Mutations in a minibinder against the pyrophosphatase MutT

The binder covered a largely hydrophobic stretch of β-sheet, with its neighbouring loops and helices, on 8-oxo-dGTP pyrophosphatase MutT, a NUDIX enzyme from the Rhizobium/Agrobacterium group. Nothing here was measured: the structures and binding outcomes are all computed predictions.

Target sequence: MTQTAMRIEIREDEAGFAHAERSAPLIEQAGAICLRKAGGREKVEVPLIGSLRNGRWGIPKGHVEPGETSRQAAEREAFEEAGIIGTAMERVVGSFVYTKDRTLLRYRVAVHLVHVKKDRRKIKWVPIDVGSQEVGQTSLGQIIYNLI

Starting binder: RNEFIFRPDKNMEFTFDPDRVRKAVIEFLREMGGDDEVSEELFEELFEAVMRLLLALFRRPSR

Here is the predicted structure of the unmutated complex.
Amino acid sequence: MTQTAMRIEIREDEAGFAHAERSAPLIEQAGAICLRKAGGREKVEVPLIGSLRNGRWGIPKGHVEPGETSRQAAEREAFEEAGIIGTAMERVVGSFVYTKDRTLLRYRVAVHLVHVKKDRRKIKWVPIDVGSQEVGQTSLGQIIYNLI
Amino acid sequence: RNEFIFRPDKNMEFTFDPDRVRKAVIEFLREMGGDDEVSEELFEELFEAVMRLLLALFRRPSR
């Protein structure tokens, strides 16, 4: 039998906030990193959608509804928010938990890759390396180096 | 089975497992390419880009 507690990194100086996080209910959501093949076989592209406030790239996301898997919710949210029709990969590539400030509600977003088949809205598509490079000169680049 | 936890600020925690990311990228490449074999070079390029995008979603806002 495999023990699962491999590693946990906890912020030390956020005791009050960490305490509230453990007691707050979790609302399950799913998000979609939408990817398409660039014409021919050159590169994979990402859509410029969602909020870019504070320099962040966003993804379609929303609640997992009763009877849905996170995979299905990711596909639905991509369509509802961006007009993207595609196939979500079964595996979750990562998850994040966030808290909305004034409500103390916690949200857990399961992130799926979505292979875009078609889009019904005008969407600006950029090569994936261009989208990631706007972020990657700073601490993100160092984090990736430490993982490799 | 190794999970990595990244906390860019007090309101956000991101958890990922590089093995799950690898498998999802392989699944994506097979879906995109159909019956073609997965190119190792394309896999490595896409894996790195997906990792960068995942981490970019959660970096702190600039001052």

The binder's second strand paired with the target's backbone at Ser95 and Val97, and its two helices lay across the sheet. Each mutant was made from the best design so far and compared with it. Below, mutated positions are the binder's, and the residues they contact are the target's.

The first mutant changed glutamate 13 to arginine, glutamate 31 to glutamine and methionine 32 to tryptophan, and was predicted to weaken binding. Arg13 kept the backbone bond to Val97, Gln31 traded a salt bridge with Lys117 for a hydrogen bond to His115, and Trp32 reached Arg36. The binder shifted and its Glu27 left Met89 and Glu90, but no single cause stood out.

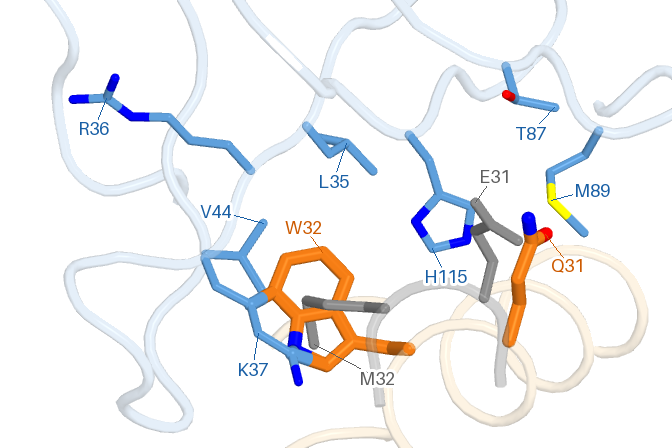
Methionine 32 to tryptophan and glutamate 31 to glutamine near the target's Lys37 and His115, with old side chains gray, new ones orange and target residues blue. Each close-up shows one of several predicted models, with close polar atoms joined by dashes; the text goes by what most predictions agree on, which may be fewer bonds.

Asparagine 11 to threonine, glutamate 31 to histidine and alanine 49 to leucine were together predicted to strengthen binding, and all were kept. Thr11 preserved the backbone bond to Thr99. His31 also exchanged the Lys117 salt bridge for a bond to His115, so that bridge seemed dispensable. Leu49 reached beyond Ile128 to Val46 and Gly131, plausibly burying more nonpolar surface.

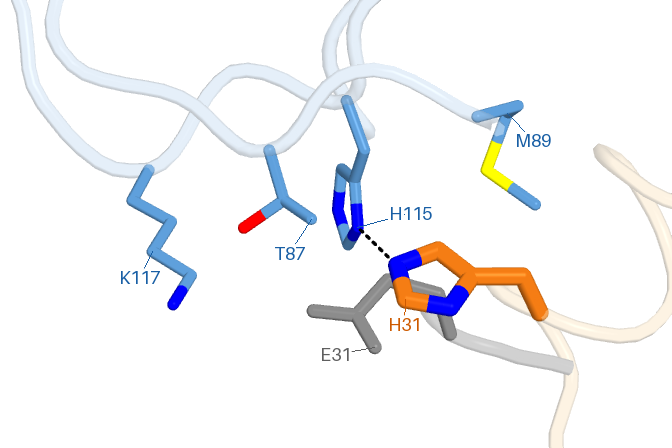
Glutamate 31 to histidine, with the target's Met89, His115 and Lys117.

With alanine 24 to methionine, histidine 31 to leucine and leucine 46 to valine, predicted binding weakened sharply. Leu31, unable to form a side-chain hydrogen bond, only grazed His115 and left Met89. Val46 lost Leu35. Met24 added Val92, but its length may have displaced the helix.

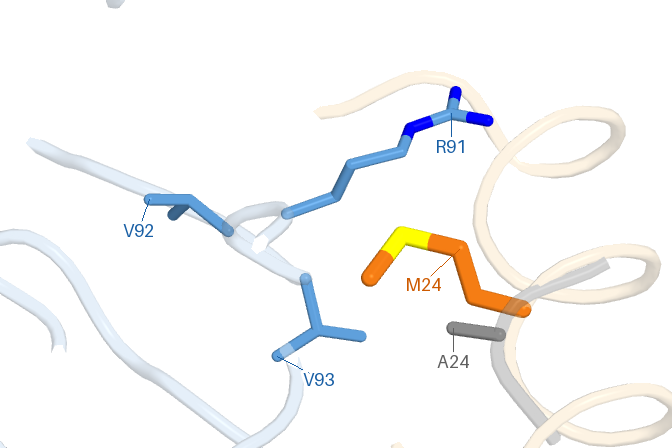
Alanine 24 to methionine, with the target's Arg91, Val92 and Val93.

Changing phenylalanine 16 to tyrosine, leucine 49 to glutamate and leucine 57 to phenylalanine was predicted to weaken binding. Tyr16 lost Leu147, and Phe57 added Gly58. Glu49 hydrogen-bonded to Ser132 but left Val46 and lay against Ile128 and Asp129, probably an uncomfortable place for a negative charge.

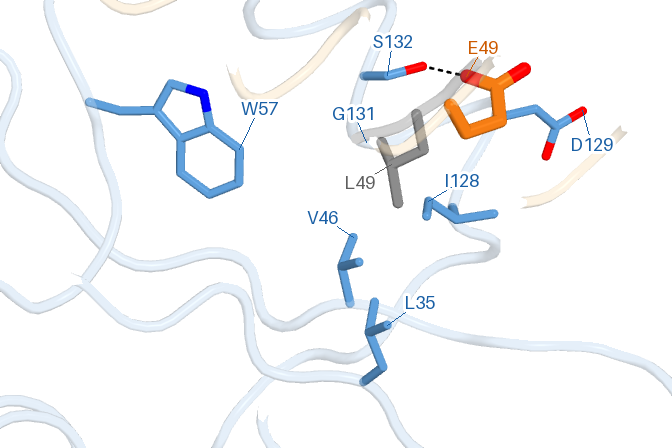
Leucine 49 to glutamate, with the target's Val46, Ile128, Asp129 and Ser132.

Phenylalanine 14 to leucine, alanine 24 to valine and leucine 42 to phenylalanine gave stronger predicted binding and became the best design so far. Leu14 stayed on Phe96. Val24 added Met89 and Leu113 to its contacts with Arg91 and Val93, suggesting that a compact branched side chain filled this hollow well. Phe42 kept Val44 and gained the target's Glu42.

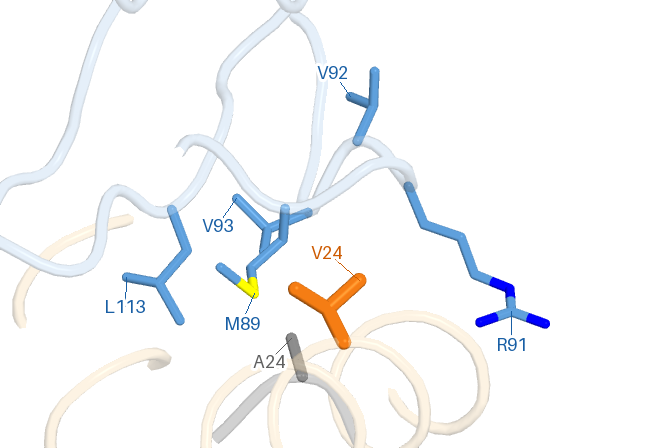
Alanine 24 to valine, with the target's Met89, Arg91, Val93 and Leu113.

Proline 61 to alanine, alone, was predicted to strengthen binding and was carried forward. The proline had only brushed Arg56 and Trp57, whereas the alanine rested on Phe96 and Tyr98. Proline lacks the amide hydrogen needed for helical hydrogen bonding, so removing it probably let the helix end settle on these rings.

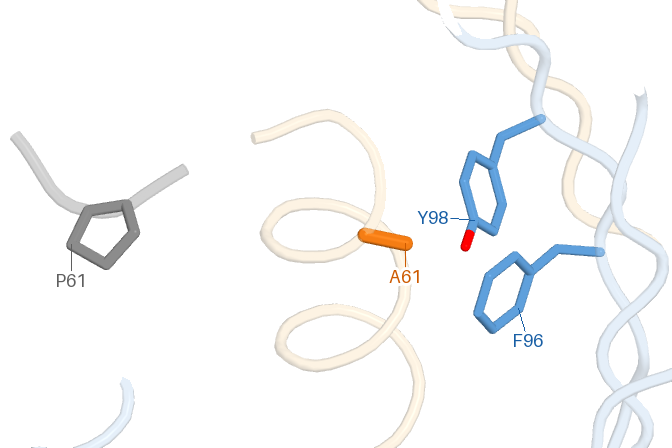
Proline 61 to alanine beside the target's Phe96 and Tyr98, with the old binder overlaid on the new pose.

A mutant carrying phenylalanine 42 to glutamine, arginine 52 to aspartate and leucine 55 to isoleucine was predicted to bind more weakly. Gln42 bonded to the backbone of the target's Glu42 but gave up Val44 and Ile128. Asp52 left Ser132 for the backbone of Gly141, while Ile55 stayed on Leu140. The new hydrogen bonds apparently did not repay the lost packing.

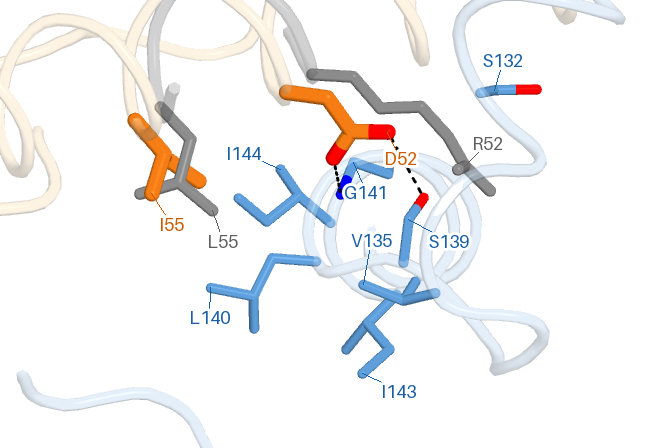
Arginine 52 to aspartate and leucine 55 to isoleucine, with the target's Ser132, Leu140 and Gly141.

Threonine 11 to glycine, aspartate 35 to glutamate and glutamate 45 to arginine left predicted binding about the same and were not kept. Gly11 lost the backbone bond to Thr99, position 35 still had no lasting partner, and position 45 moved from Ile128 to Val130. These peripheral sites seemed tolerant.

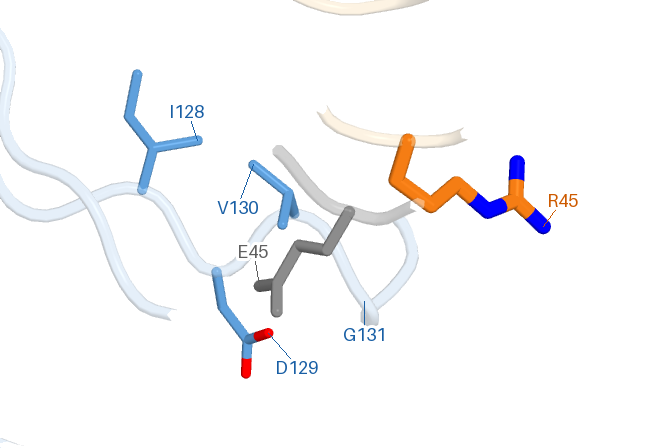
Glutamate 45 to arginine, with the target's Ile128 and Val130.

Glutamate 13 to aspartate, leucine 49 to isoleucine and leucine 53 to isoleucine were predicted to weaken binding greatly. Asp13 held the bond to Val97. Ile49 kept Ile128 but lost Val46 and Ser132, and Ile53 added Trp57 to Ile33. Isoleucine branches close to the backbone, so two a turn apart may have fitted this helix poorly.

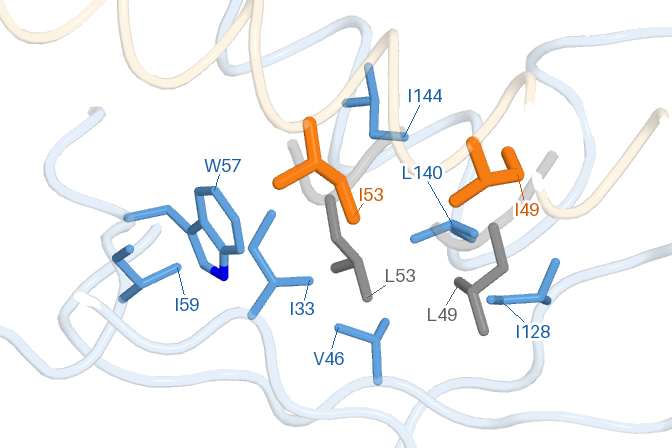
Leucine 53 to isoleucine and leucine 49 to isoleucine, with the target's Ile33, Val46, Trp57 and Ile128.

Lysine 10 to proline, glutamate 48 to arginine and leucine 57 to alanine were predicted to strengthen binding, making this the best design so far. Positions 10 and 48 had little target contact before or after. Ala57 kept Ile59 but gave up Lys61, Phe96 and Val111. A smaller residue may have let the helix sit closer, as the binder's Arg60 now reached Gly58, but the contacts did not clearly explain the gain.

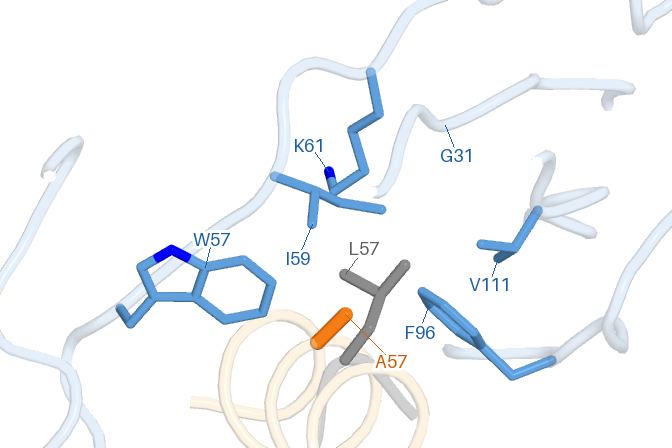
Leucine 57 to alanine, with the target's Ile59, Lys61, Phe96 and Val111.

Predicted binding hardly moved with isoleucine 26 to alanine, methionine 32 to isoleucine and arginine 60 to glutamate, so these were dropped. Position 26 stayed out of the interface, and Ile32 lost Val44. Glu60 replaced a bond to the backbone of Arg56 with a salt bridge to its side chain, possibly an even trade.

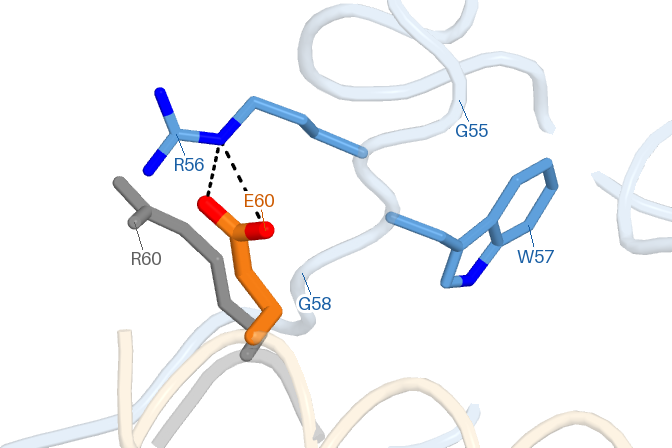
Arginine 60 to glutamate, with the target's Arg56, Trp57 and Gly58.

Leucine 14 to histidine, phenylalanine 28 to tyrosine and leucine 54 to proline brought a large predicted weakening. His14 stayed on Phe96, and Tyr28 added hydrogen bonds to His115 and the backbone of Leu35. Pro54 left Val93 for Ile33 and Phe96. A proline within the main packing helix was the likeliest culprit, though it was not tested alone.

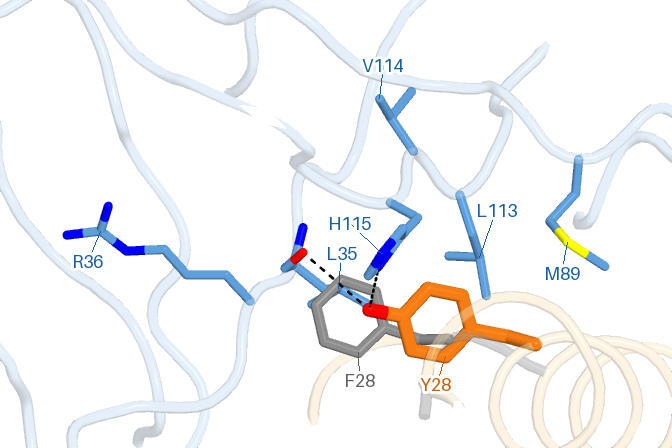
Phenylalanine 28 to tyrosine, with the target's Leu35, Met89, Leu113 and His115.

Phenylalanine 28 to alanine, by itself, left predicted binding much as it was and was not adopted. The ring had covered Leu35, Met89, Leu113 and His115, while alanine reached only Met89. The binder shifted and its first strand gained Leu140, Leu147 and Ile148, which may have compensated.

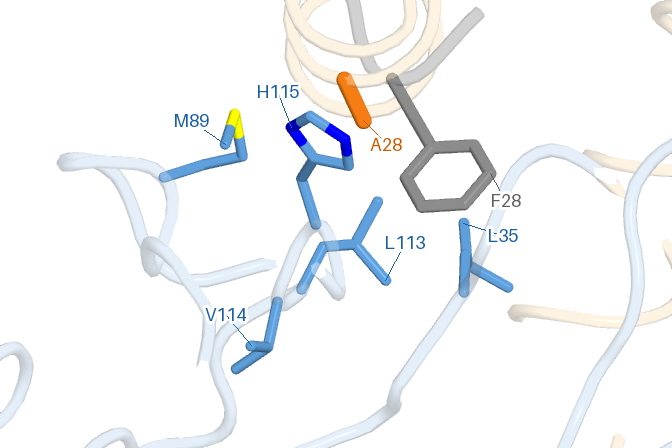
Phenylalanine 28 to alanine, with the target's Leu35, Met89, Leu113 and His115.

Glutamate 13 to glutamine, leucine 14 to methionine and alanine 61 to leucine made little predicted difference and were set aside. Each kept its partners: Val97 for position 13, Phe96 for 14, and Phe96 and Tyr98 for 61. The earlier gain at 61 thus seemed to owe more to removing proline than to alanine's small size.

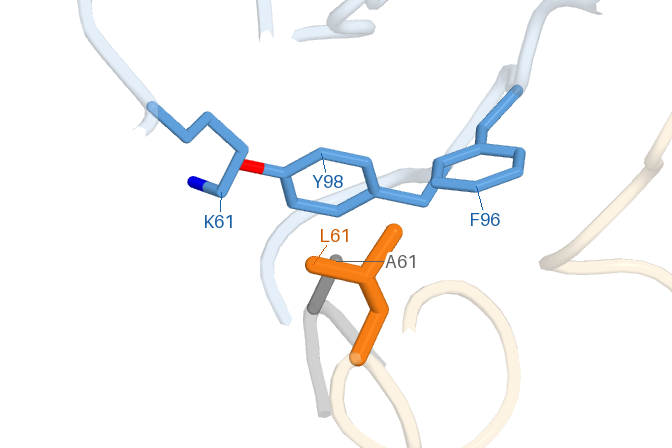
Alanine 61 to leucine, with the target's Phe96 and Tyr98.

Aspartate 35 to tyrosine, phenylalanine 42 to histidine and arginine 60 to leucine were predicted to weaken binding. Tyr35 found no partner. His42 lost Val130 and only skimmed the target's Glu42, and Leu60 kept Trp57 but lost Arg56 and Gly58. As with glutamine, a more polar residue at 42 accompanied the loss.

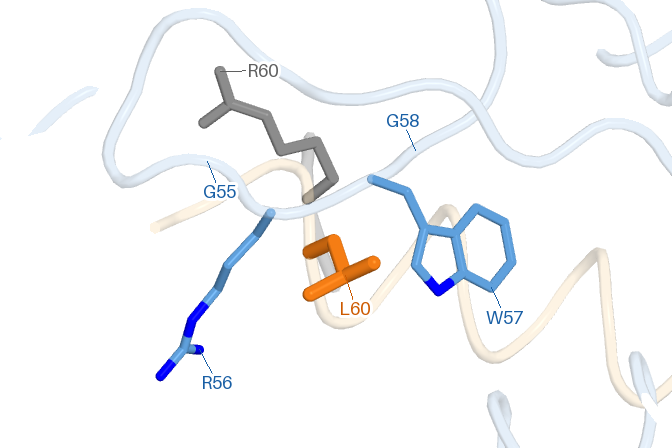
Arginine 60 to leucine, with the target's Arg56, Trp57 and Gly58.

Leucine 49 to glycine, arginine 52 to alanine and arginine 60 to glutamate left predicted binding essentially unchanged and were not retained. Gly49 lost Leu35 and most of its hold on Ile128, Glu60 touched only Gly58, and Ala52 gained Ser132 and Val135. Bulk at 49 was apparently not essential here.

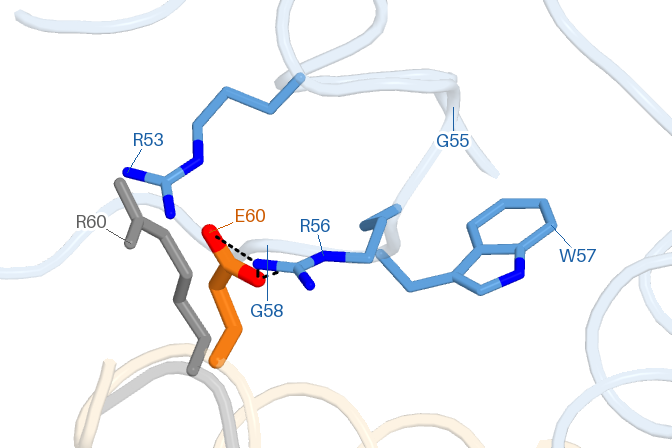
Arginine 60 to glutamate, with the target's Arg56, Trp57 and Gly58.

Arginine 63 to glutamine had no appreciable effect on predicted binding and was not kept. This terminal residue went from having no lasting contact to brushing Arg56.

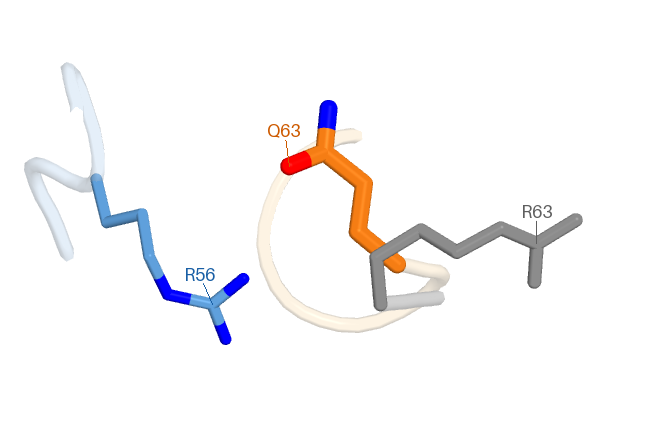
Arginine 63 to glutamine, with the target's Arg56.

With phenylalanine 28 to aspartate, glycine 34 to tyrosine and leucine 49 to methionine, predicted binding stayed level, and the best design so far stood. Asp28 lost Leu35, while Met49 traded it for Val46, Gly131 and Ser132. Unlike the glycine, Tyr34 lay against Lys37 and bonded to the backbone of the target's Glu42 and Lys43, perhaps offsetting the lost ring.

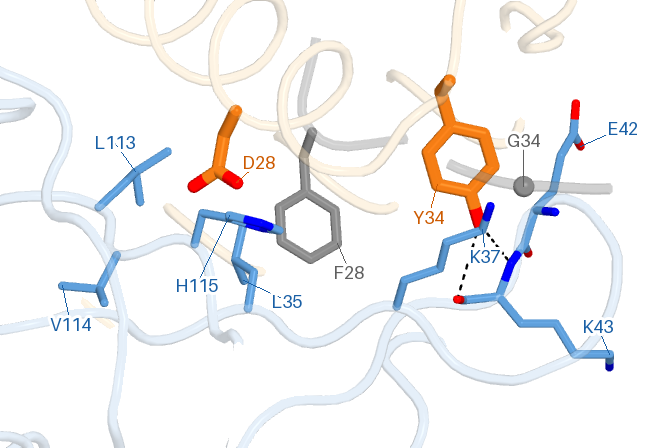
Phenylalanine 28 to aspartate and glycine 34 to tyrosine, with the target's Leu35, Lys37, Glu42 and Lys43.

Valine 24 to proline, alanine 56 to serine and alanine 57 to valine weakened predicted binding. Pro24 retained only Arg91 and may have distorted the first helix. Ser56 left Trp57, and Val57 added Ile33 and Phe96 to Ile59. As with phenylalanine, extra contact at 57 came without an overall gain.

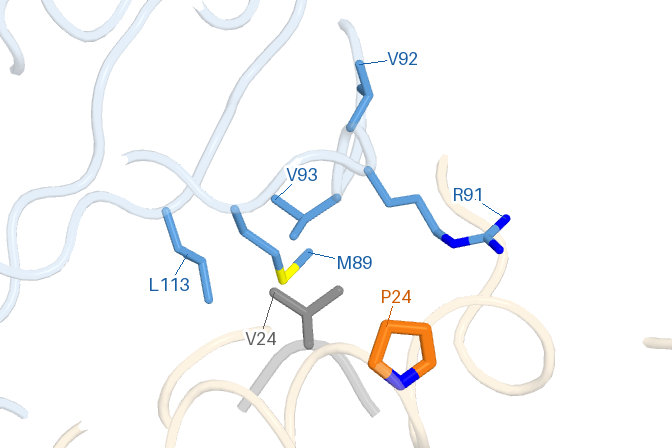
Valine 24 to proline, with the target's Met89, Arg91, Val93 and Leu113.

The best design overall was the mutant that introduced Pro10, Arg48 and Ala57. It also carried Thr11, Leu14, Val24, His31, Phe42, Leu49 and Ala61, and was predicted to bind far more strongly than the start, with a confidently modelled interface.

Final binder: RNEFIFRPDPTMELTFDPDRVRKVVIEFLRHMGGDDEVSEEFFEELFRLVMRLLLAAFRRASR

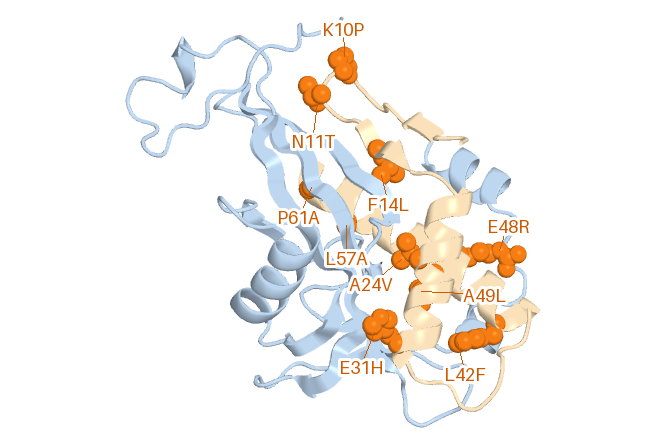
The final complex, with the target pale blue, the binder pale orange and side chains that differ from the start as orange spheres.

For this target, the predictions favored backbone pairing from binder positions 13 and 15 to Val97 and Ser95, backed by nonpolar helix faces on the sheet. The first helix did best with valine at 24, against Met89, Val93 and Leu113, and histidine at 31. The second did best with phenylalanine at 42, leucines at 49, 53 and 54 over Ile128, Ile33 and Val111, alanine at 57 against Ile59, and alanine or leucine at 61 on Phe96 and Tyr98. Binder position 28 proved tolerant despite its broad contact.

The predictions disfavored helical prolines, methionine at 24, polar residues at 42, glutamate at 49, paired isoleucines at 49 and 53, and extra bulk at 57. Among the improvements, only proline 61 to alanine was isolated, and most other preferences were inferred from mutations made in groups.